Designing a nanobody against an MmcQ/YjbR family protein

The target was an MmcQ/YjbR family DNA-binding protein from Trichococcus.

Target sequence: MEELHTVRNRLIALCQEHAHVIEDYPFGDSEWTVMRHEGNRKTFAYIYERNGEIWLNVKNTPERNDYLRETIPEIMPAYHMNKTHWITLRLVSEELYPIADRIITESYRLTQTKPRKKALARQKEEEL

Starting nanobody, numbered sequentially along the chain: QVQLQESGGGLVQAGGSLRLSCAASGNTISLYMVGWYRQAPGKEREFVAGIMGDVTNYADSVKGRFTISRDNAKNTVYLQMNSLKPEDTAVYYCAAFHQEYANKYWGQGTQVTVSS

The two are predicted to dock like this:
Amino acid sequence: MEELHTVRNRLIALCQEHAHVIEDYPFGDSEWTVMRHEGNRKTFAYIYERNGEIWLNVKNTPERNDYLRETIPEIMPAYHMNKTHWITLRLVSEELYPIADRIITESYRLTQTKPRKKALARQKEEEL
Amino acid sequence: QVQLQESGGGLVQAGGSLRLSCAASGNTISLYMVGWYRQAPGKEREFVAGIMGDVTNYADSVKGRFTISRDNAKNTVYLQMNSLKPEDTAVYYCAAFHQEYANKYWGQGTQVTVSS
Repeated sequence: MEELHTVRNRLIALCQEHAHVIEDYPFGDSEWTVMRHEGNRKTFAYIYERNGEIWLNVKNTPERNDYLRETIPEIMPAYHMNKTHWITLRLVSEELYPIADRIITESYRLTQTKPRKKALARQKEEEL
Repeated sequence: QVQLQESGGGLVQAGGSLRLSCAASGNTISLYMVGWYRQAPGKEREFVAGIMGDVTNYADSVKGRFTISRDNAKNTVYLQMNSLKPEDTAVYYCAAFHQEYANKYWGQGTQVTVSS
């Protein structure tokens, strides 16, 4: 039986495969892990314990989230987040790690600063 | 972007109860993860309790005695403190952490003194 801290660490490792990722703990302990982009500081994943399981919250489009919820039993509307853009995956079996990897990657990409917006923000900064 | 104001502190005898309030203005408290922290004289600030949605978390030293809750209609987070001990004496702070960004905001603190 896989320990909760092992599941948490495997999910963190999947997040850290992406560039410029920060691991943050808003409450100052290990129970809530928040994965953010270094540059814009936006959150793309939450990793936490609930009901004796490790839960993963990620962001996606409403259409993609509807599809995922309808096809994967372990996926549900995100707990206390914008339910149309956030979903929760319950990491209850080894077979879910490929799904976790995919939806983490999609969330990471969706929350990145787009090149056009980045250029505009830099231009405004230089004008100050 | 959110301003926090704590209230409800004071002097209480050991075994007593207090309820702290963290009233938010300038934004909706439900957009934040909210925590209570405390700092006793000469000690580091320590985590007490936190809430995000319906999920709550407590430091071991207060588990079973303290309860964190949120009232979205009043834009306020509470800390109900029961069975108070002298070692609970500290300045209590609330903090709000934005759910999607790294922004954090602190209140000014409220003193809790538990006499034996």

All structures and outcomes below are a model's predictions, plausible but untested by experiment.

Step 1 introduced G50I+M52S, and predicted affinity fell sharply. In the nanobody's CDR2, Met52 had rested against the target's Trp32, Tyr46 and His80, while Gly50 grazed target Phe27. The variant could not be placed reliably. Serine probably gave up useful hydrophobic contact, and isoleucine may have added bulk where there was little room.

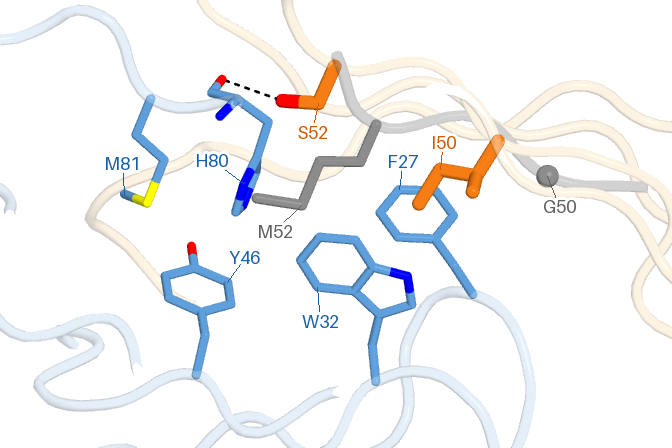
G50I+M52S near target Phe27, Trp32, Tyr46 and His80, with old side chains gray, new ones orange and target residues blue. Here and below, any dashes link polar atoms that lie close in one sampled model; the discussion ignores those that don't recur across predictions.

Step 2, G53R+E100Y, gave a much poorer predicted binder than the starting design, with no dependable binding geometry. Glu100 in CDR3 had formed a salt bridge with target Lys59, which tyrosine cannot do. Arginine, meanwhile, may have been too large to replace Gly53 beside target His80.

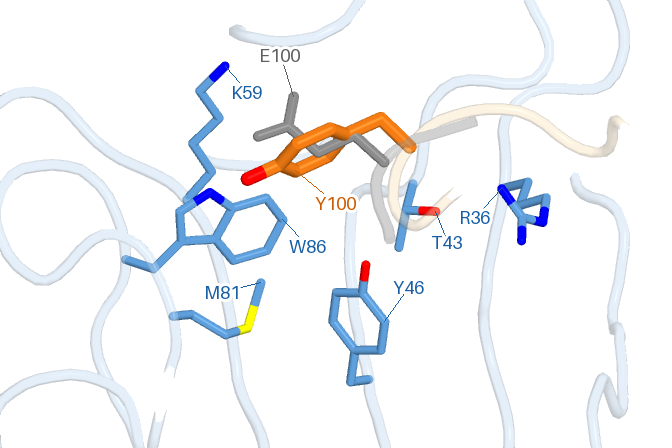
E100Y with target Thr43, Lys59 and Trp86.

With D54G+V55L+Q99K+Y101D in step 3, predicted affinity fell. The nanobody's Val55 had lain against target Trp32 and Arg50, with Asp54 nearby. In CDR3, the backbone of Gln99 had hydrogen-bonded to target Thr43 and Tyr46, and that of Tyr101 to target Arg36. The new complex was too uncertain to single out any mutation.

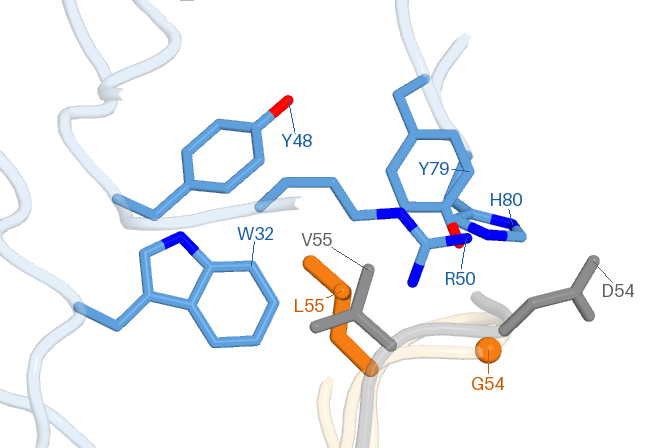
D54G+V55L near target Trp32, Arg50 and Tyr79.

G50F+Q99H, in step 4, lowered predicted affinity steeply and left the binding mode unresolved. Histidine may have disturbed the backbone bonds of nanobody residue 99, but this second setback with a large residue at 50 suggested crowding near target Phe27.

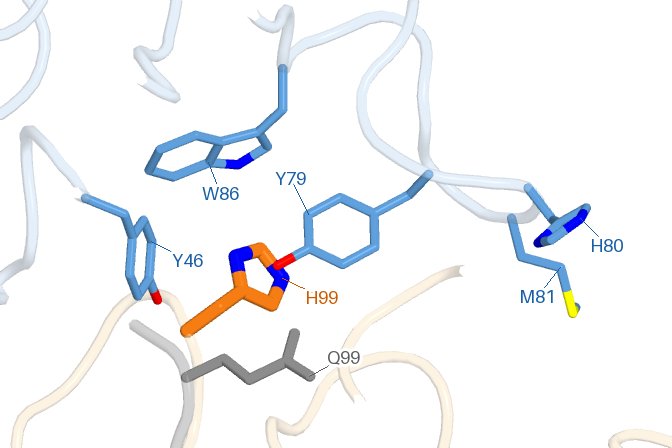
Q99H beside target Tyr46, His80 and Met81.

In step 5, F97E left predicted affinity about level and was not kept. The CDR3 phenylalanine had leaned on target Pro26. Glutamate instead formed a salt bridge with target Arg36 but also approached target Asp24, so attraction and repulsion may have cancelled.

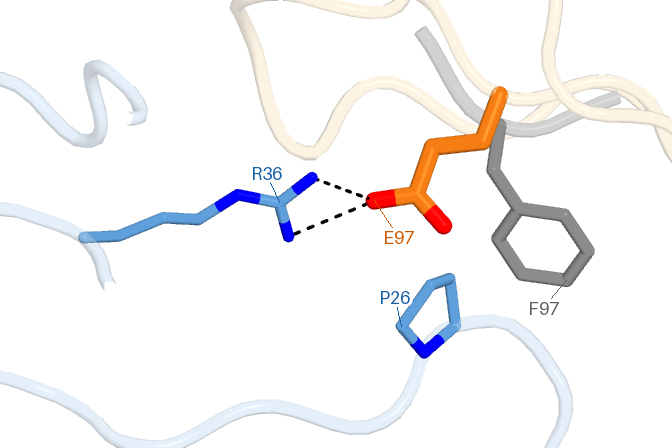
F97E with target Pro26 and Arg36.

Step 6 tried F97H, again with little change in predicted affinity. Histidine preserved the contact with target Pro26, although the nanobody lost Met52's contact with target Tyr46 and Gln99's bond to target Thr43. Phenylalanine was evidently replaceable, but it stayed for now.

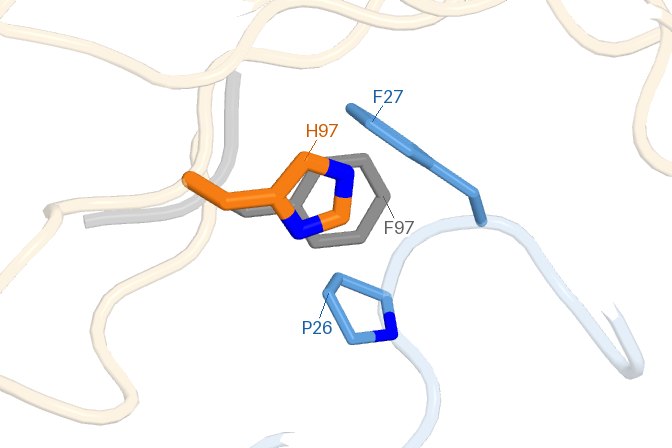
F97H near target Pro26 and Phe27.

G35T made the nanobody a poorer predicted binder in step 7. Gly35, at the end of CDR1, had only brushed target Phe27. No trustworthy complex emerged, but a branched side chain may have intruded on space needed by that ring or by the nanobody's own residues.

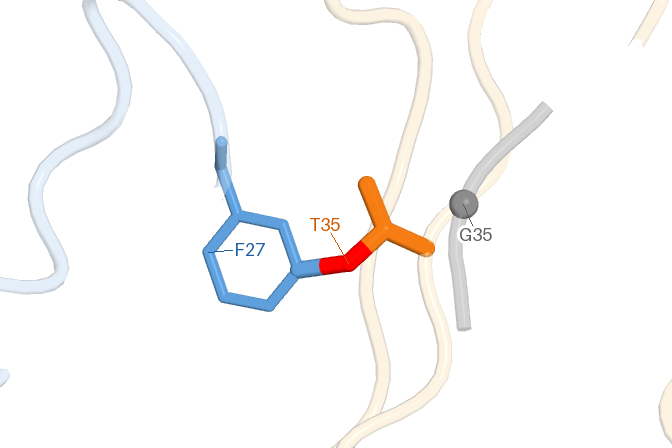
G35T beside target Phe27.

Step 8, G53S+A102D, left predicted affinity essentially unchanged and was set aside. Where glycine had scarcely reached the target, Ser53 touched its His80 and hydrogen-bonded to its Tyr79 backbone. Asp102 in CDR3 retained alanine's contacts with target Arg36 and Arg41 and formed a salt bridge with the latter. Its closeness to the negatively charged target Asp24 may have offset these gains.

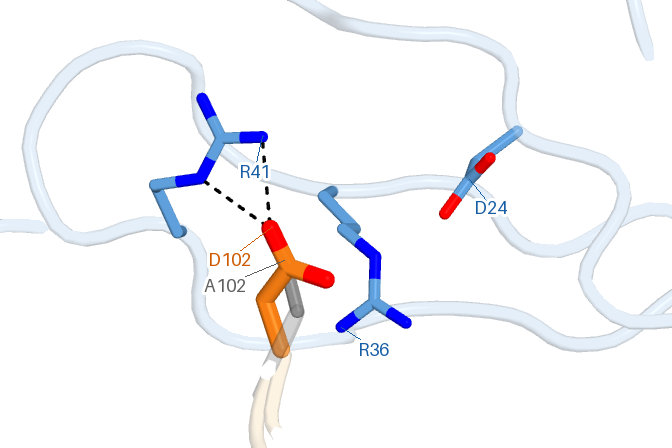
A102D among target Asp24, Arg36 and Arg41.

S30Q, in step 9, made no appreciable difference to predicted affinity. Serine and glutamine at this CDR1 position both only skimmed target His80, and the starting design remained the running best.

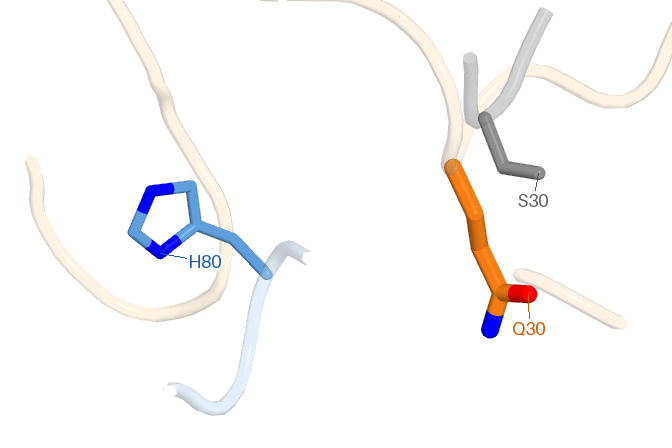
S30Q near target His80.

Predicted affinity fell with G53L+V55E in step 10, and the model found no convincing complex. Leucine may have crowded target His80, where the smaller serine had been tolerated. Glutamate also put a charge at nanobody position 55, where valine had offered a nonpolar surface to target Trp32.

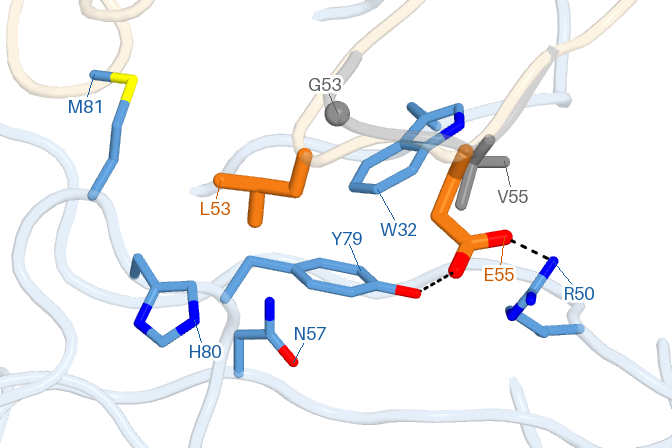
G53L+V55E near target Trp32, Arg50 and His80.

Step 11 combined V55M+Q99L, and predicted affinity rose. Met55 kept valine's contacts with target Trp32 and Arg50 and extended to Tyr48 and Tyr79, as a long, flexible, hydrophobic side chain can among aromatic rings. The backbones of nanobody residues 52, 54 and 55 all gained hydrogen bonds to target Tyr79. Leu99 held the backbone bond to target Tyr46, lost the one to Thr43 and settled against His80. Either mutation could have contributed, and both entered the running best.

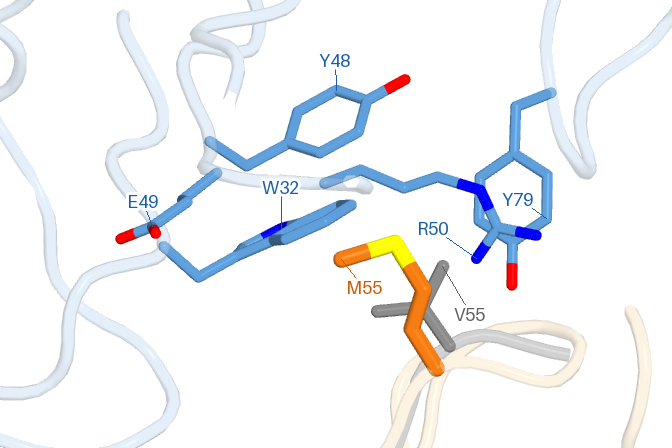
V55M with target Trp32, Tyr48, Arg50 and Tyr79.

In step 12, F97S+Y101R was a poorer predicted binder than the new running best. Ser97 gave up the contact with target Pro26 and hardly reached target Arg36. Arg101 kept tyrosine's backbone bond to Arg36 but lost its contact with target Lys42. Besides shedding contacts, the pair brought positive charge toward an already basic patch, which was probably unfavorable.

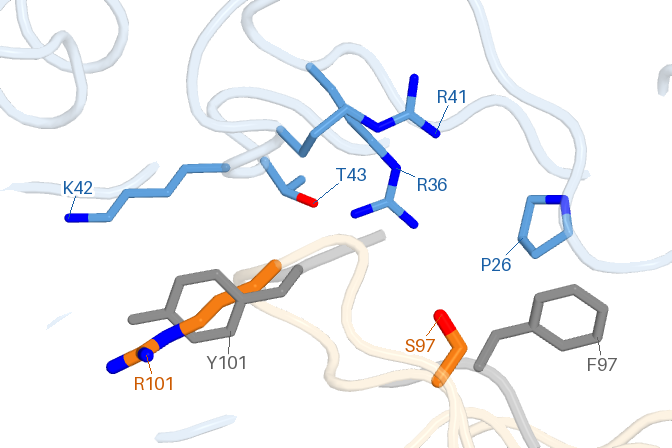
F97S+Y101R near target Pro26, Arg36, Arg41 and Lys42.

Step 13 brought F97E+L99K+Y101D+A102S, which raised predicted affinity, and all four were carried forward. Glu97 traded contact with target Pro26 for a salt bridge with target Arg36. Lys99 regained the backbone bond to target Thr43, lay along His80 and Met81, and hydrogen-bonded to the His80 backbone. Ser102 added hydrogen bonds, unavailable to alanine's side chain, with target Arg36, Thr43 and the Arg41 backbone. Asp101 lost tyrosine's contacts and only grazed target Arg41.

A more polar CDR3 seemed to suit this surface, even though nanobody Met33 lost contact with target Phe27 and Trp32. Glu97 had been neutral alone, and Lys99 and Asp101 had appeared in the unsuccessful step 3, so their value may have depended on the accompanying residues.

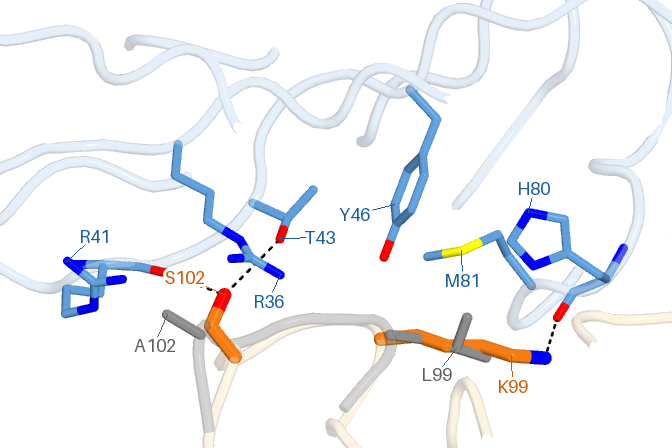
L99K+A102S with target Arg36, Arg41, Thr43, His80 and Met81.

D54Q, in step 14, caused a large fall in predicted affinity. In the running best, Asp54 formed a salt bridge with target Arg50 and hydrogen-bonded to target Tyr79 through both backbone and side chain. The longer, neutral glutamine lost these links and engaged target His80 instead. Farther away, the nanobody's Ser102 lost its bond to target Arg36, and its Glu97 approached target Asp24. The short acidic side chain apparently helped seat the whole interface.

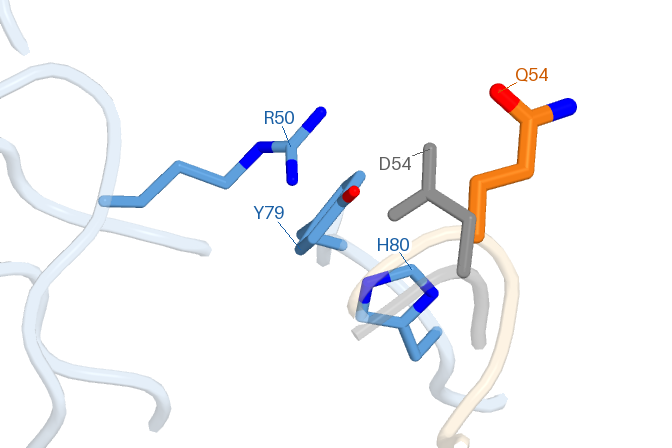
D54Q with target Arg50, Tyr79 and His80.

Step 15, G50M+D101N, yielded a far poorer predicted binder. Met50 reached target Phe27 and Trp32, much more than glycine had done, while Asn101 stayed as peripheral as aspartate. However, the nanobody's Asp54 lost its backbone bond to target Tyr79, and its Ser102 lost its bond to target Arg36. Bulk at 50 may have wedged the partners out of alignment, although removing the negative charge at 101 could also have mattered.

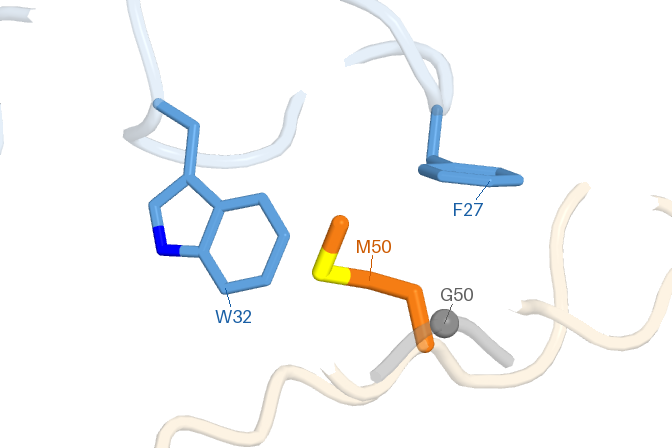
G50M beside target Phe27 and Trp32.

With N57Y in step 16, predicted affinity rose, and the mutation joined the running best. Asparagine at this CDR2 position had made only slight contact with target Phe27, whereas tyrosine's broad ring lay against target Phe27, Ser30 and Trp32. The nanobody's Met33 regained target Trp32, and its framework Phe47 reached target Gly28. This added packing apparently outweighed the loss of backbone bonds from nanobody residues 99 and 100 to target Thr43, and of Glu100's salt bridge with target Lys59.

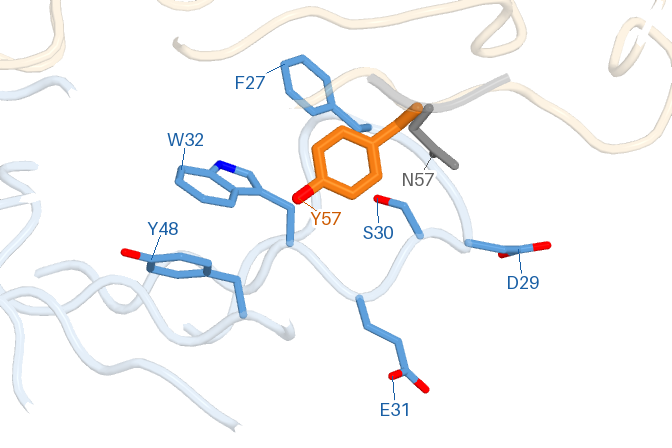
N57Y with target Phe27, Ser30 and Trp32.

Step 17 tested V34R+Y57L, and predicted affinity dropped greatly, with no reliable complex to inspect. Leucine removed the nanobody ring that had covered target Phe27 and Trp32. Val34 in CDR1 had little contact with the target, but this position usually points into a nanobody's core, where arginine would be disruptive. Either change could have been responsible.

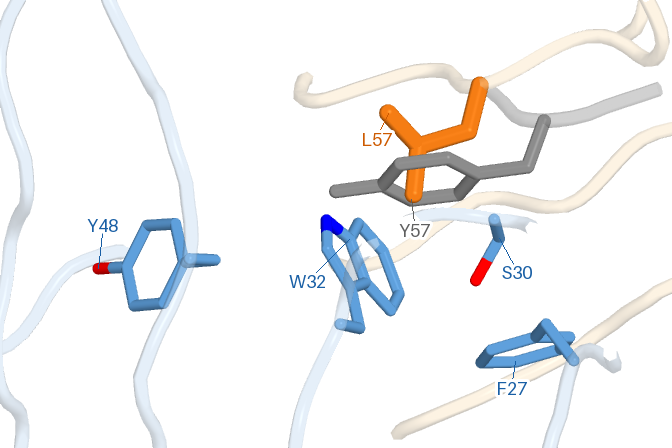
Y57L near target Phe27, Ser30 and Trp32.

The best design overall came from step 16. It carried V55M+N57Y+F97E+Q99K+Y101D+A102S and was a far better predicted binder than the start, with a confidently modelled interface.

Final sequence: QVQLQESGGGLVQAGGSLRLSCAASGNTISLYMVGWYRQAPGKEREFVAGIMGDMTYYADSVKGRFTISRDNAKNTVYLQMNSLKPEDTAVYYCAAEHKEDSNKYWGQGTQVTVSS

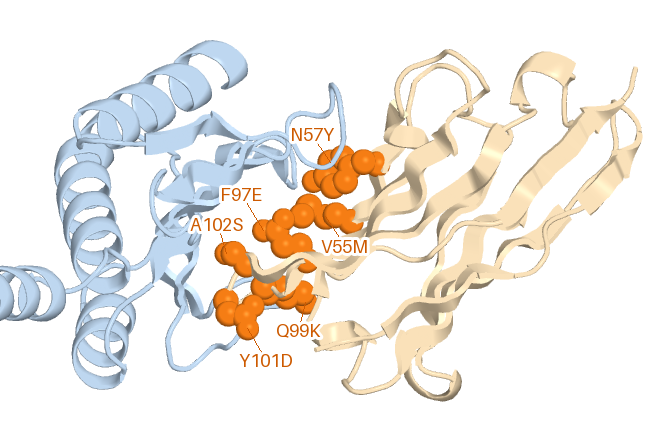
The final complex, with the target pale blue, the nanobody pale orange and side chains that differ from the start shown as orange spheres.

The predictions favor a nanobody that covers the target's aromatic surface of Phe27, Trp32, Tyr48 and Tyr79 with hydrophobic side chains: flexible methionines at 33, 52 and 55, and rings at 47 and 57. Framework Tyr37 adds a hydrogen bond to the target's Pro26 backbone. Position 54 favors aspartate over glutamine near target Arg50 and Tyr79, although only its backbone bond to Tyr79 persisted in the final model. In CDR3, the favored combination is polar, with Glu97 pairing with target Arg36, Lys99 bonding to target Tyr46 and His80, Glu100 meeting target Trp86, and a small Ser102 bonding to target Thr43.

The predictions argue against enlarging the nanobody's Gly35 and against large residues at 50 or 53, although the latter were only tried alongside other mutations. They also suggest keeping acidic groups away from target Asp24 and avoiding added positive charge beside target Arg41 and Lys42.